# Fitting a helical minibinder to the loops of a DUF192 domain

This site on a DUF192 domain-containing protein from an Elusimicrobiota bacterium posed a problem of mixed chemistry. Aromatic and aliphatic side chains lay among arginines and other polar groups, mostly on loops. A binder had to cover the greasy surface while leaving the polar groups with partners or access to water.

The target sequence was: MAGFRSGRFSTLKNISRSTVVAERAWLARTIFQRIRGLLFAKPLDRGEALVIPSLAPQVHTFFMNYPIDVIFLNRDNCVVALEKLEPWRISRLYSKAVCAVELTQGAVAASQTQVGDKIEGFGSN

The starting minibinder, 64 residues long, was: MDDELSDELSYEFINAVMLMIYLLAKEKGMSASEVFEMAYKRVKKYGNEEAVYLVKIYEKRFND

Structure prediction before any mutation:
Amino acid sequence: MAGFRSGRFSTLKNISRSTVVAERAWLARTIFQRIRGLLFAKPLDRGEALVIPSLAPQVHTFFMNYPIDVIFLNRDNCVVALEKLEPWRISRLYSKAVCAVELTQGAVAASQTQVGDKIEGFGSN
Amino acid sequence: MDDELSDELSYEFINAVMLMIYLLAKEKGMSASEVFEMAYKRVKKYGNEEAVYLVKIYEKRFND
């Protein structure tokens, strides 16, 4: 079962804080990968992230048994919202968001990421 | 501004969740209704407002 880890990854940096958000961030490139998300995948390790581009994305944790951190980004790659999402829940909807970044619990705190910060590392954009 | 966005689930998200349930059912050799019932029990016990709202949407759709 090929997952998102077989693709290219990049390093996500919070340039507002001069911190690393994730050393290995994979992009969910297909609609199928975006729907699957972390389903049927090995849980993210520290330093890993899954990037899900989607207009007004919502993230869920159904069938998971551990919480995750989520960063929501607008078109300028600025943080519009941050959530810690416990299992069996659905995130709020953020109309300005065009991307959700799923991370291990504590990654937001470790990178000192706050609403309004700018994130880089999405290839040429 | 559409004030509904903060309290509602998008059709795209709802459809994605339904596809996920179908895929999980296929993976586990279960029916979609069995997987949904398992998720329903968990959401009733552990879910937040958004998750509970999803369950209410599906209940309404089945009764329509």

All structures and binding effects described here were predicted by computation, and none was measured in a laboratory.

At the outset, the binder's second helix lay across target residues including Ile35, His60 and Phe62. Its third helix met target Phe62, Phe63 and Trp88, while the following loop and fourth helix reached target Arg89 and Ile90. Each new design was built from the best one so far, called the working design.

## The nonpolar core and the binder's Asn48 loop

When L9Y+E27M+N48M went into the binder, predicted affinity fell sharply, and the complex could not be modelled reliably. Binder Leu9 had only grazed the target, and binder Glu27 had rested against target Phe40. Binder Asn48 had lain against target Arg89 and hydrogen-bonded to the backbone of target Ile90. Methionine lacks asparagine's amide, so losing that bond was a plausible cause, although the other substitutions may have contributed.

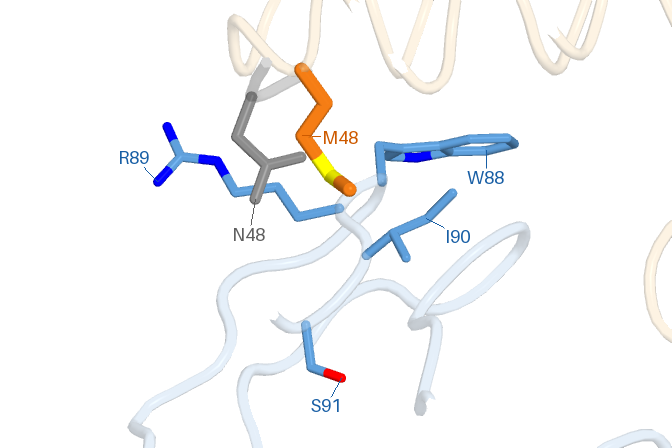
N48M is overlaid on the earlier pose near target Arg89 and Ile90, with the old side chain gray, the new one orange and target residues blue. The close-ups each come from a single predicted structure, whose polar contacts are dashed; the text goes by what most predictions agree on, which may be fewer bonds.

Relative to the working design, L19V was predicted to bind far worse. Leu19, on the binder's second helix, had touched target Ile35, and the variant had no dependable placement. Valine is shorter and less comfortable in a helix, but the original contact hardly explained so large a loss.

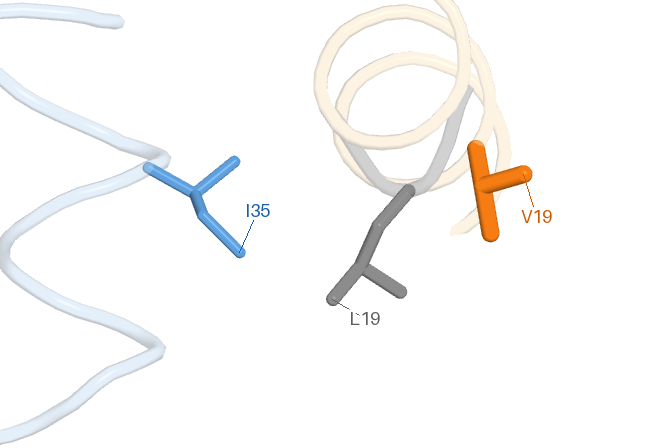
L19V is shown beside target Ile35.

V43Y was expected to impair binding severely. Val43, on the binder's third helix, had sat against target Phe62, and with tyrosine no convincing complex emerged. The space beside the target's ring was probably too small for another ring.

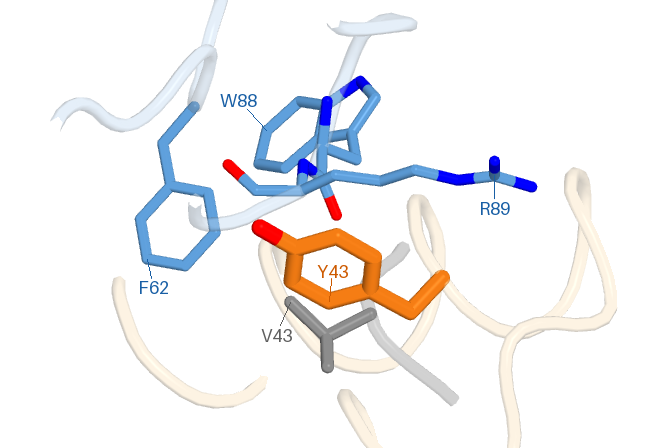
V43Y is overlaid on the earlier pose near target Phe62, Trp88 and Arg89.

With A16M+A39M+A51W in the binder, computed affinity dropped steeply and the binding geometry became uncertain. Binder Ala16 had met target Ile35, binder Ala39 had met target Phe63, and binder Ala51 had nestled among target Phe62, Arg89 and Ile90. Alanines let a helix approach closely, so any of these enlargements could have held the surfaces apart.

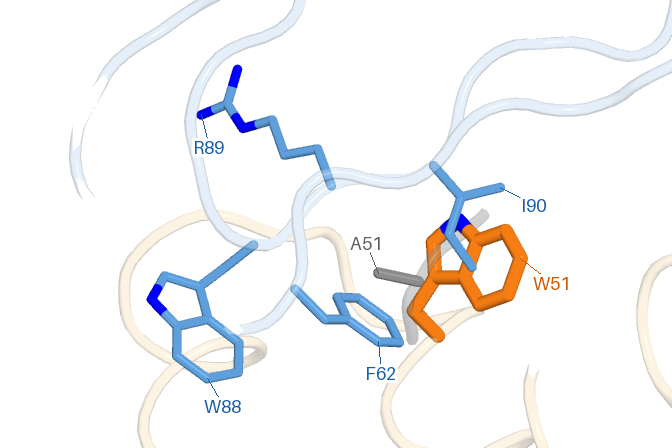
A51W is overlaid on the earlier pose among target Phe62, Trp88, Arg89 and Ile90.

Compared with the working design, G47A+N48Y bound much worse in the prediction, with no trustworthy placement. In the binder's loop, Gly47 had brushed target Trp88 and Arg89. Alanine may have restricted the turn, or tyrosine may have broken the hydrogen bond from binder position 48. The starting sequence remained the working design.

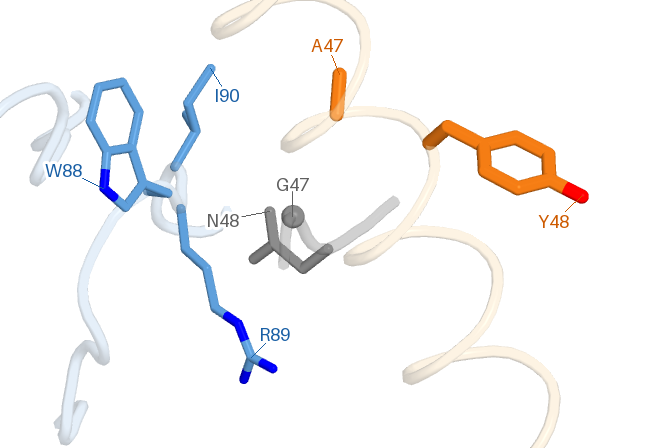
G47A+N48Y is overlaid on the earlier pose beside target Trp88, Arg89 and Ile90.

## Around target Phe62 and Ile90

V43I+E50S improved predicted binding and became the working design. Binder Ile43 kept the contact with target Phe62, adding much less bulk than tyrosine had. On the binder's fourth helix, Ser50 still touched target Ile90 but gave up glutamate's contact with target Arg92. Elsewhere, binder Glu8 gained a backbone hydrogen bond to target Gln58 and binder Leu9 settled against target Ile90, while binder Ala16 left target Ile35. The binder may have reseated itself, but neither substitution could be credited alone.

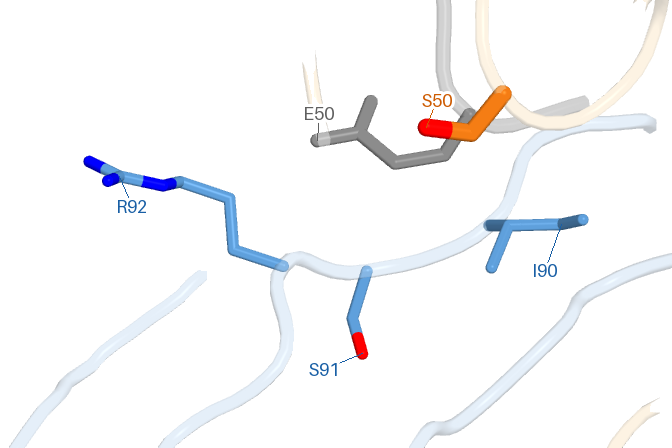
E50S is shown with target Ile90, Ser91 and Arg92.

When A51K was introduced, modelled affinity fell a long way and no reliable complex was found. Ala51, on the binder's fourth helix, had fitted against target Phe62 and Ile90. Lysine probably brought too much length, as well as a charge, into this snug, nonpolar spot.

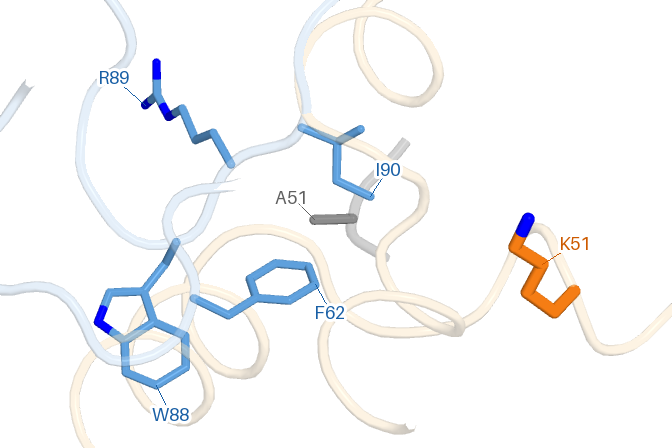
A51K is overlaid on the earlier pose near target Phe62 and Ile90.

Against the working design, M20S+Y46F was predicted to bind worse. Met20, on the binder's second helix, had spanned target Leu39, His60, Phe62 and Phe63, whereas serine scarcely reached the surface. Binder Phe46 preserved tyrosine's contact with target Trp88 and its backbone hydrogen bond to target Arg89. The missing methionine was thus the likelier cause, and a new contact between binder Ile21 and target Phe63 apparently did not compensate.

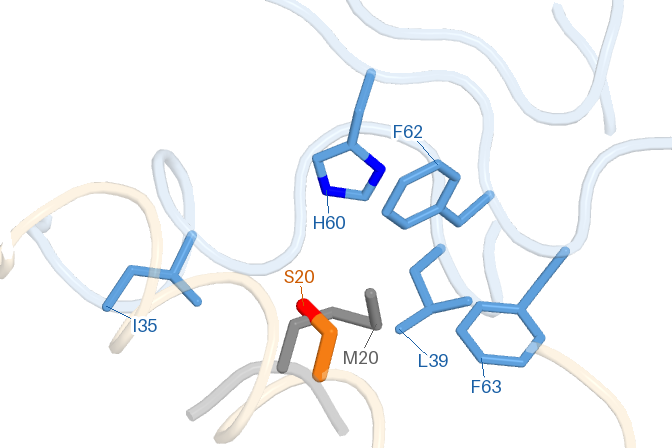
M20S is shown with target Ile35, Leu39, His60, Phe62 and Phe63.

D7Q+R42W+Y46R greatly weakened computed binding and left the binder's position unresolved. Asp7, on its first helix, had formed a salt bridge with target Arg92, which neutral glutamine could not reproduce. Binder Arg42 and Tyr46 had both lain against target Trp88. Either the lost charge pair or the altered packing around that tryptophan could have mattered.

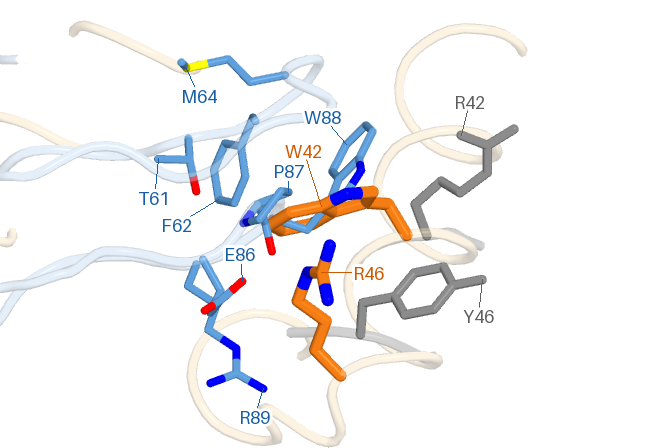
R42W+Y46R is overlaid on the earlier pose near target Phe62, Trp88 and Arg89.

Putting A51G into the binder lowered predicted affinity. Without its methyl group, binder position 51 lost target Phe62 and only skimmed target Ile90. Elsewhere, binder Leu23 gained contact with target Phe32 and binder Glu27 formed a salt bridge with target Arg36, but these were evidently not enough. Together with the lysine result, this suggested a space sized for alanine, whose preference for helices may also have helped.

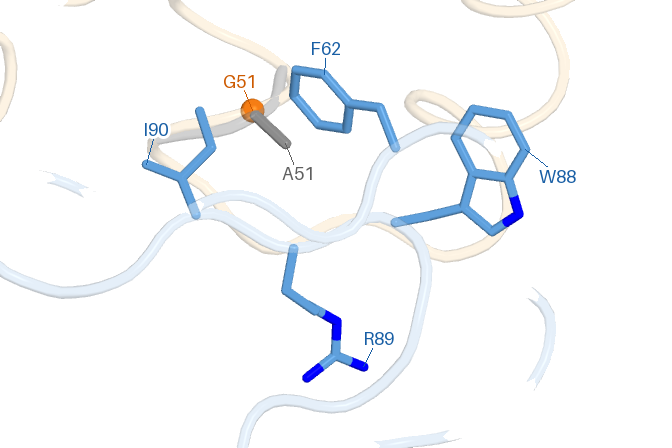
A51G is shown among target Phe62, Trp88, Arg89 and Ile90.

## The flanks at target Gln58 and Trp88

Relative to the working design, F13V was expected to bind better, and it was carried forward. On the binder's second helix, valine kept phenylalanine's contacts with target Gln58 and His60 but no longer reached target Ile90. Binder Ser10 gained a hydrogen bond to target Gln58, and binder Leu19 and Ile21 picked up target Ile31 and Phe63, respectively, although binder Leu24 lost target Phe40. Removing the ring may have let neighboring residues settle more favorably.

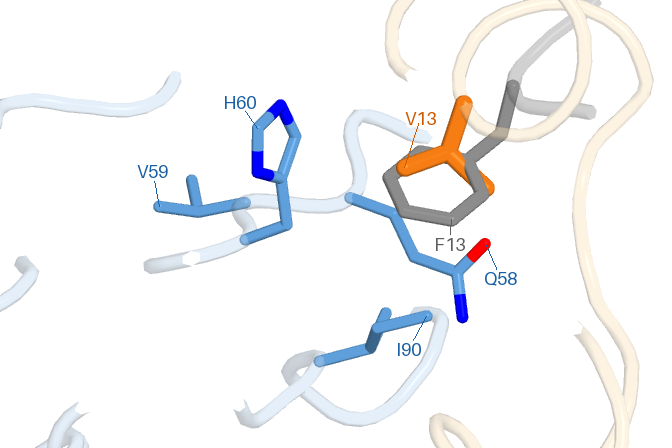
F13V is shown with target Gln58, Val59, His60 and Ile90.

L19E+R42H+N48L badly impaired modelled binding, leaving no credible arrangement of the two proteins. Binder Leu19 had by then been touching target Ile31, Phe32 and Ile35, a greasy patch poorly suited to glutamate. Histidine shortened the binder side chain facing target Trp88, and leucine removed the amide at binder position 48. Their separate costs could not be told apart.

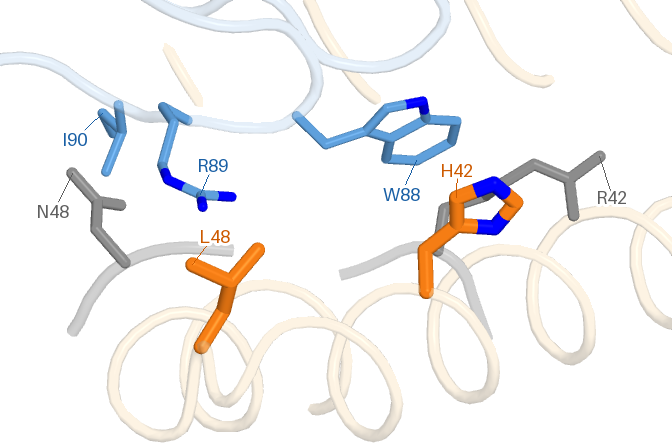
R42H+N48L is shown beside target Trp88, Arg89 and Ile90.

When E8L+R42E was put in, predicted affinity plunged and the binder could not be placed with confidence. Binder Glu8 had made a backbone hydrogen bond to target Gln58, which leucine could in principle have kept. Binder Arg42 had lain against target Trp88, and an aromatic face generally suits a cation better than a carboxylate. The charge reversal was therefore a reasonable suspect, though it was never tested alone.

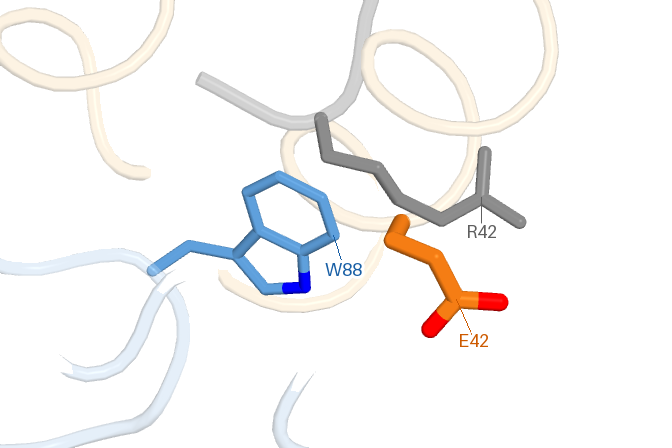
R42E is shown next to target Trp88.

Compared with the working design, R42K+I43V+S50Y bound better in the prediction and took its place. Binder Lys42 kept a positive side chain against target Trp88, and the restored binder Val43 touched both target Phe62 and Trp88. Binder Tyr50 reached target Arg92 as well as Ile90, plausibly because its ring offered more surface than serine. Binder Ala51 and Val55 gained target Arg89 and Phe62, respectively, while binder Leu23 lost target Ile35. The improvement belonged to the substitutions as a group.

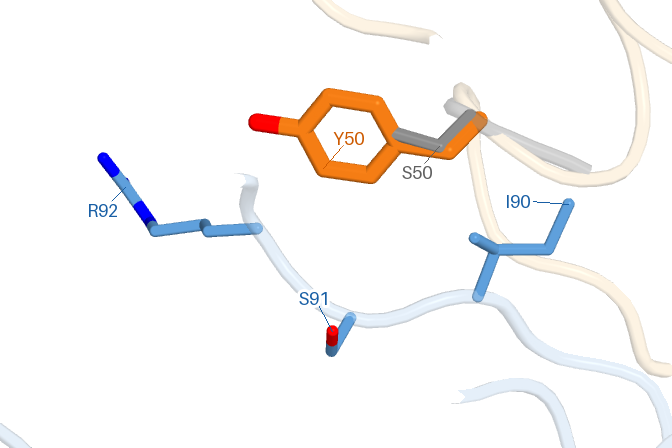
S50Y is shown with target Ile90, Ser91 and Arg92.

## Along the binder's second helix

L24Q made essentially no difference to predicted binding and was not kept. Binder Leu24 had contacted target Leu39 and Phe63, and glutamine retained only the latter. Binder Asp7 gained a salt bridge with target Arg92, while binder Met20 lost target His60 and binder Leu54 lost target Phe62. These shifts may have roughly cancelled.

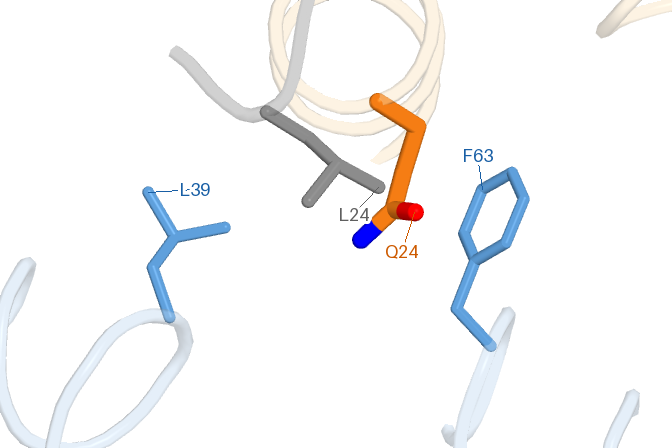
L24Q is shown beside target Leu39 and Phe63.

With V17I+L24I+N48G in the binder, computed affinity fell heavily. Binder Ile17 kept target His60 and Phe62 and added target Ile90, while binder Ile24 preserved leucine's contacts. Binder Gly48, however, made no lasting contact, giving up both target Arg89 and the hydrogen bond to target Ile90. Binder Ala51 also lost those residues, and binder Leu54 lost target Ile90. This pointed to a loosened loop and fourth helix, although crowding by binder Ile17 remained possible.

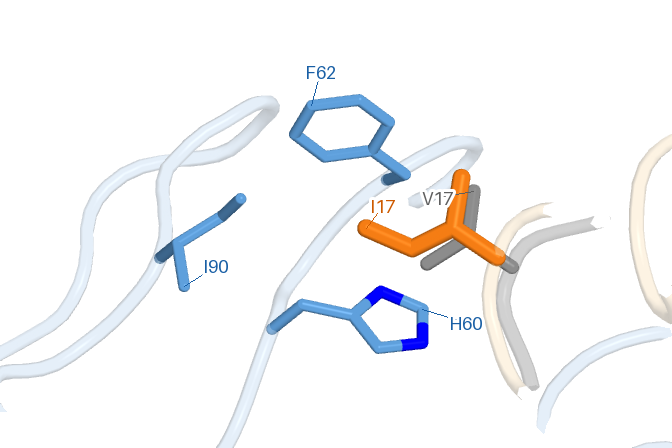
V17I is shown with target His60, Phe62 and Ile90.

## The interface as a whole

The best design was the one produced by R42K+I43V+S50Y. It differed from the start by F13V+R42K+E50Y and was predicted to bind far better, with a confidently modelled interface.

Its sequence was: MDDELSDELSYEVINAVMLMIYLLAKEKGMSASEVFEMAYKKVKKYGNEYAVYLVKIYEKRFND

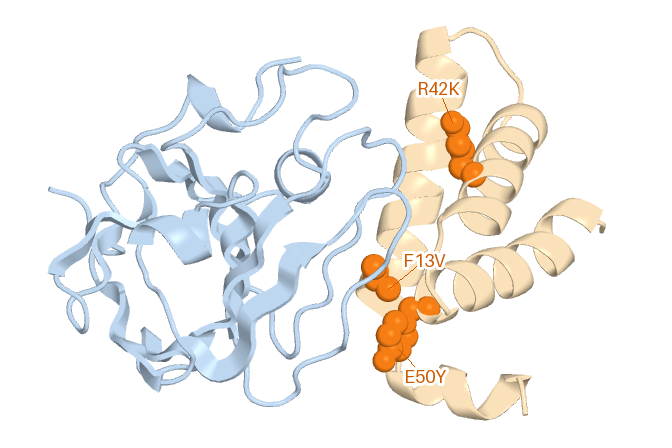
The whole final complex is shown with the target pale blue, the binder pale orange and the side chains that differ from the start as orange spheres.

The predictions favored nonpolar side chains sized closely to the target surface. On the binder, that meant Leu19 and Met20 reaching the patch around target Ile35 and Phe63, valine or isoleucine at position 43 against target Phe62, and Ala51 between target Phe62 and Ile90. Near target Gln58 and His60, binder position 13 did better with valine than phenylalanine, while binder position 24 tolerated polar glutamine.

Evidence from combined substitutions was less direct, but it favored a positive side chain at binder position 42 and an aromatic one at 46 beside target Trp88, along with binder Tyr50 over target Ile90 and Arg92. It also favored keeping binder Asn48 and its hydrogen bond, since every design that replaced it fared far worse. The changes to avoid, by these predictions, were a ring at binder position 43, a long side chain or glycine at 51, and shorter or polar residues at 19 and probably 20.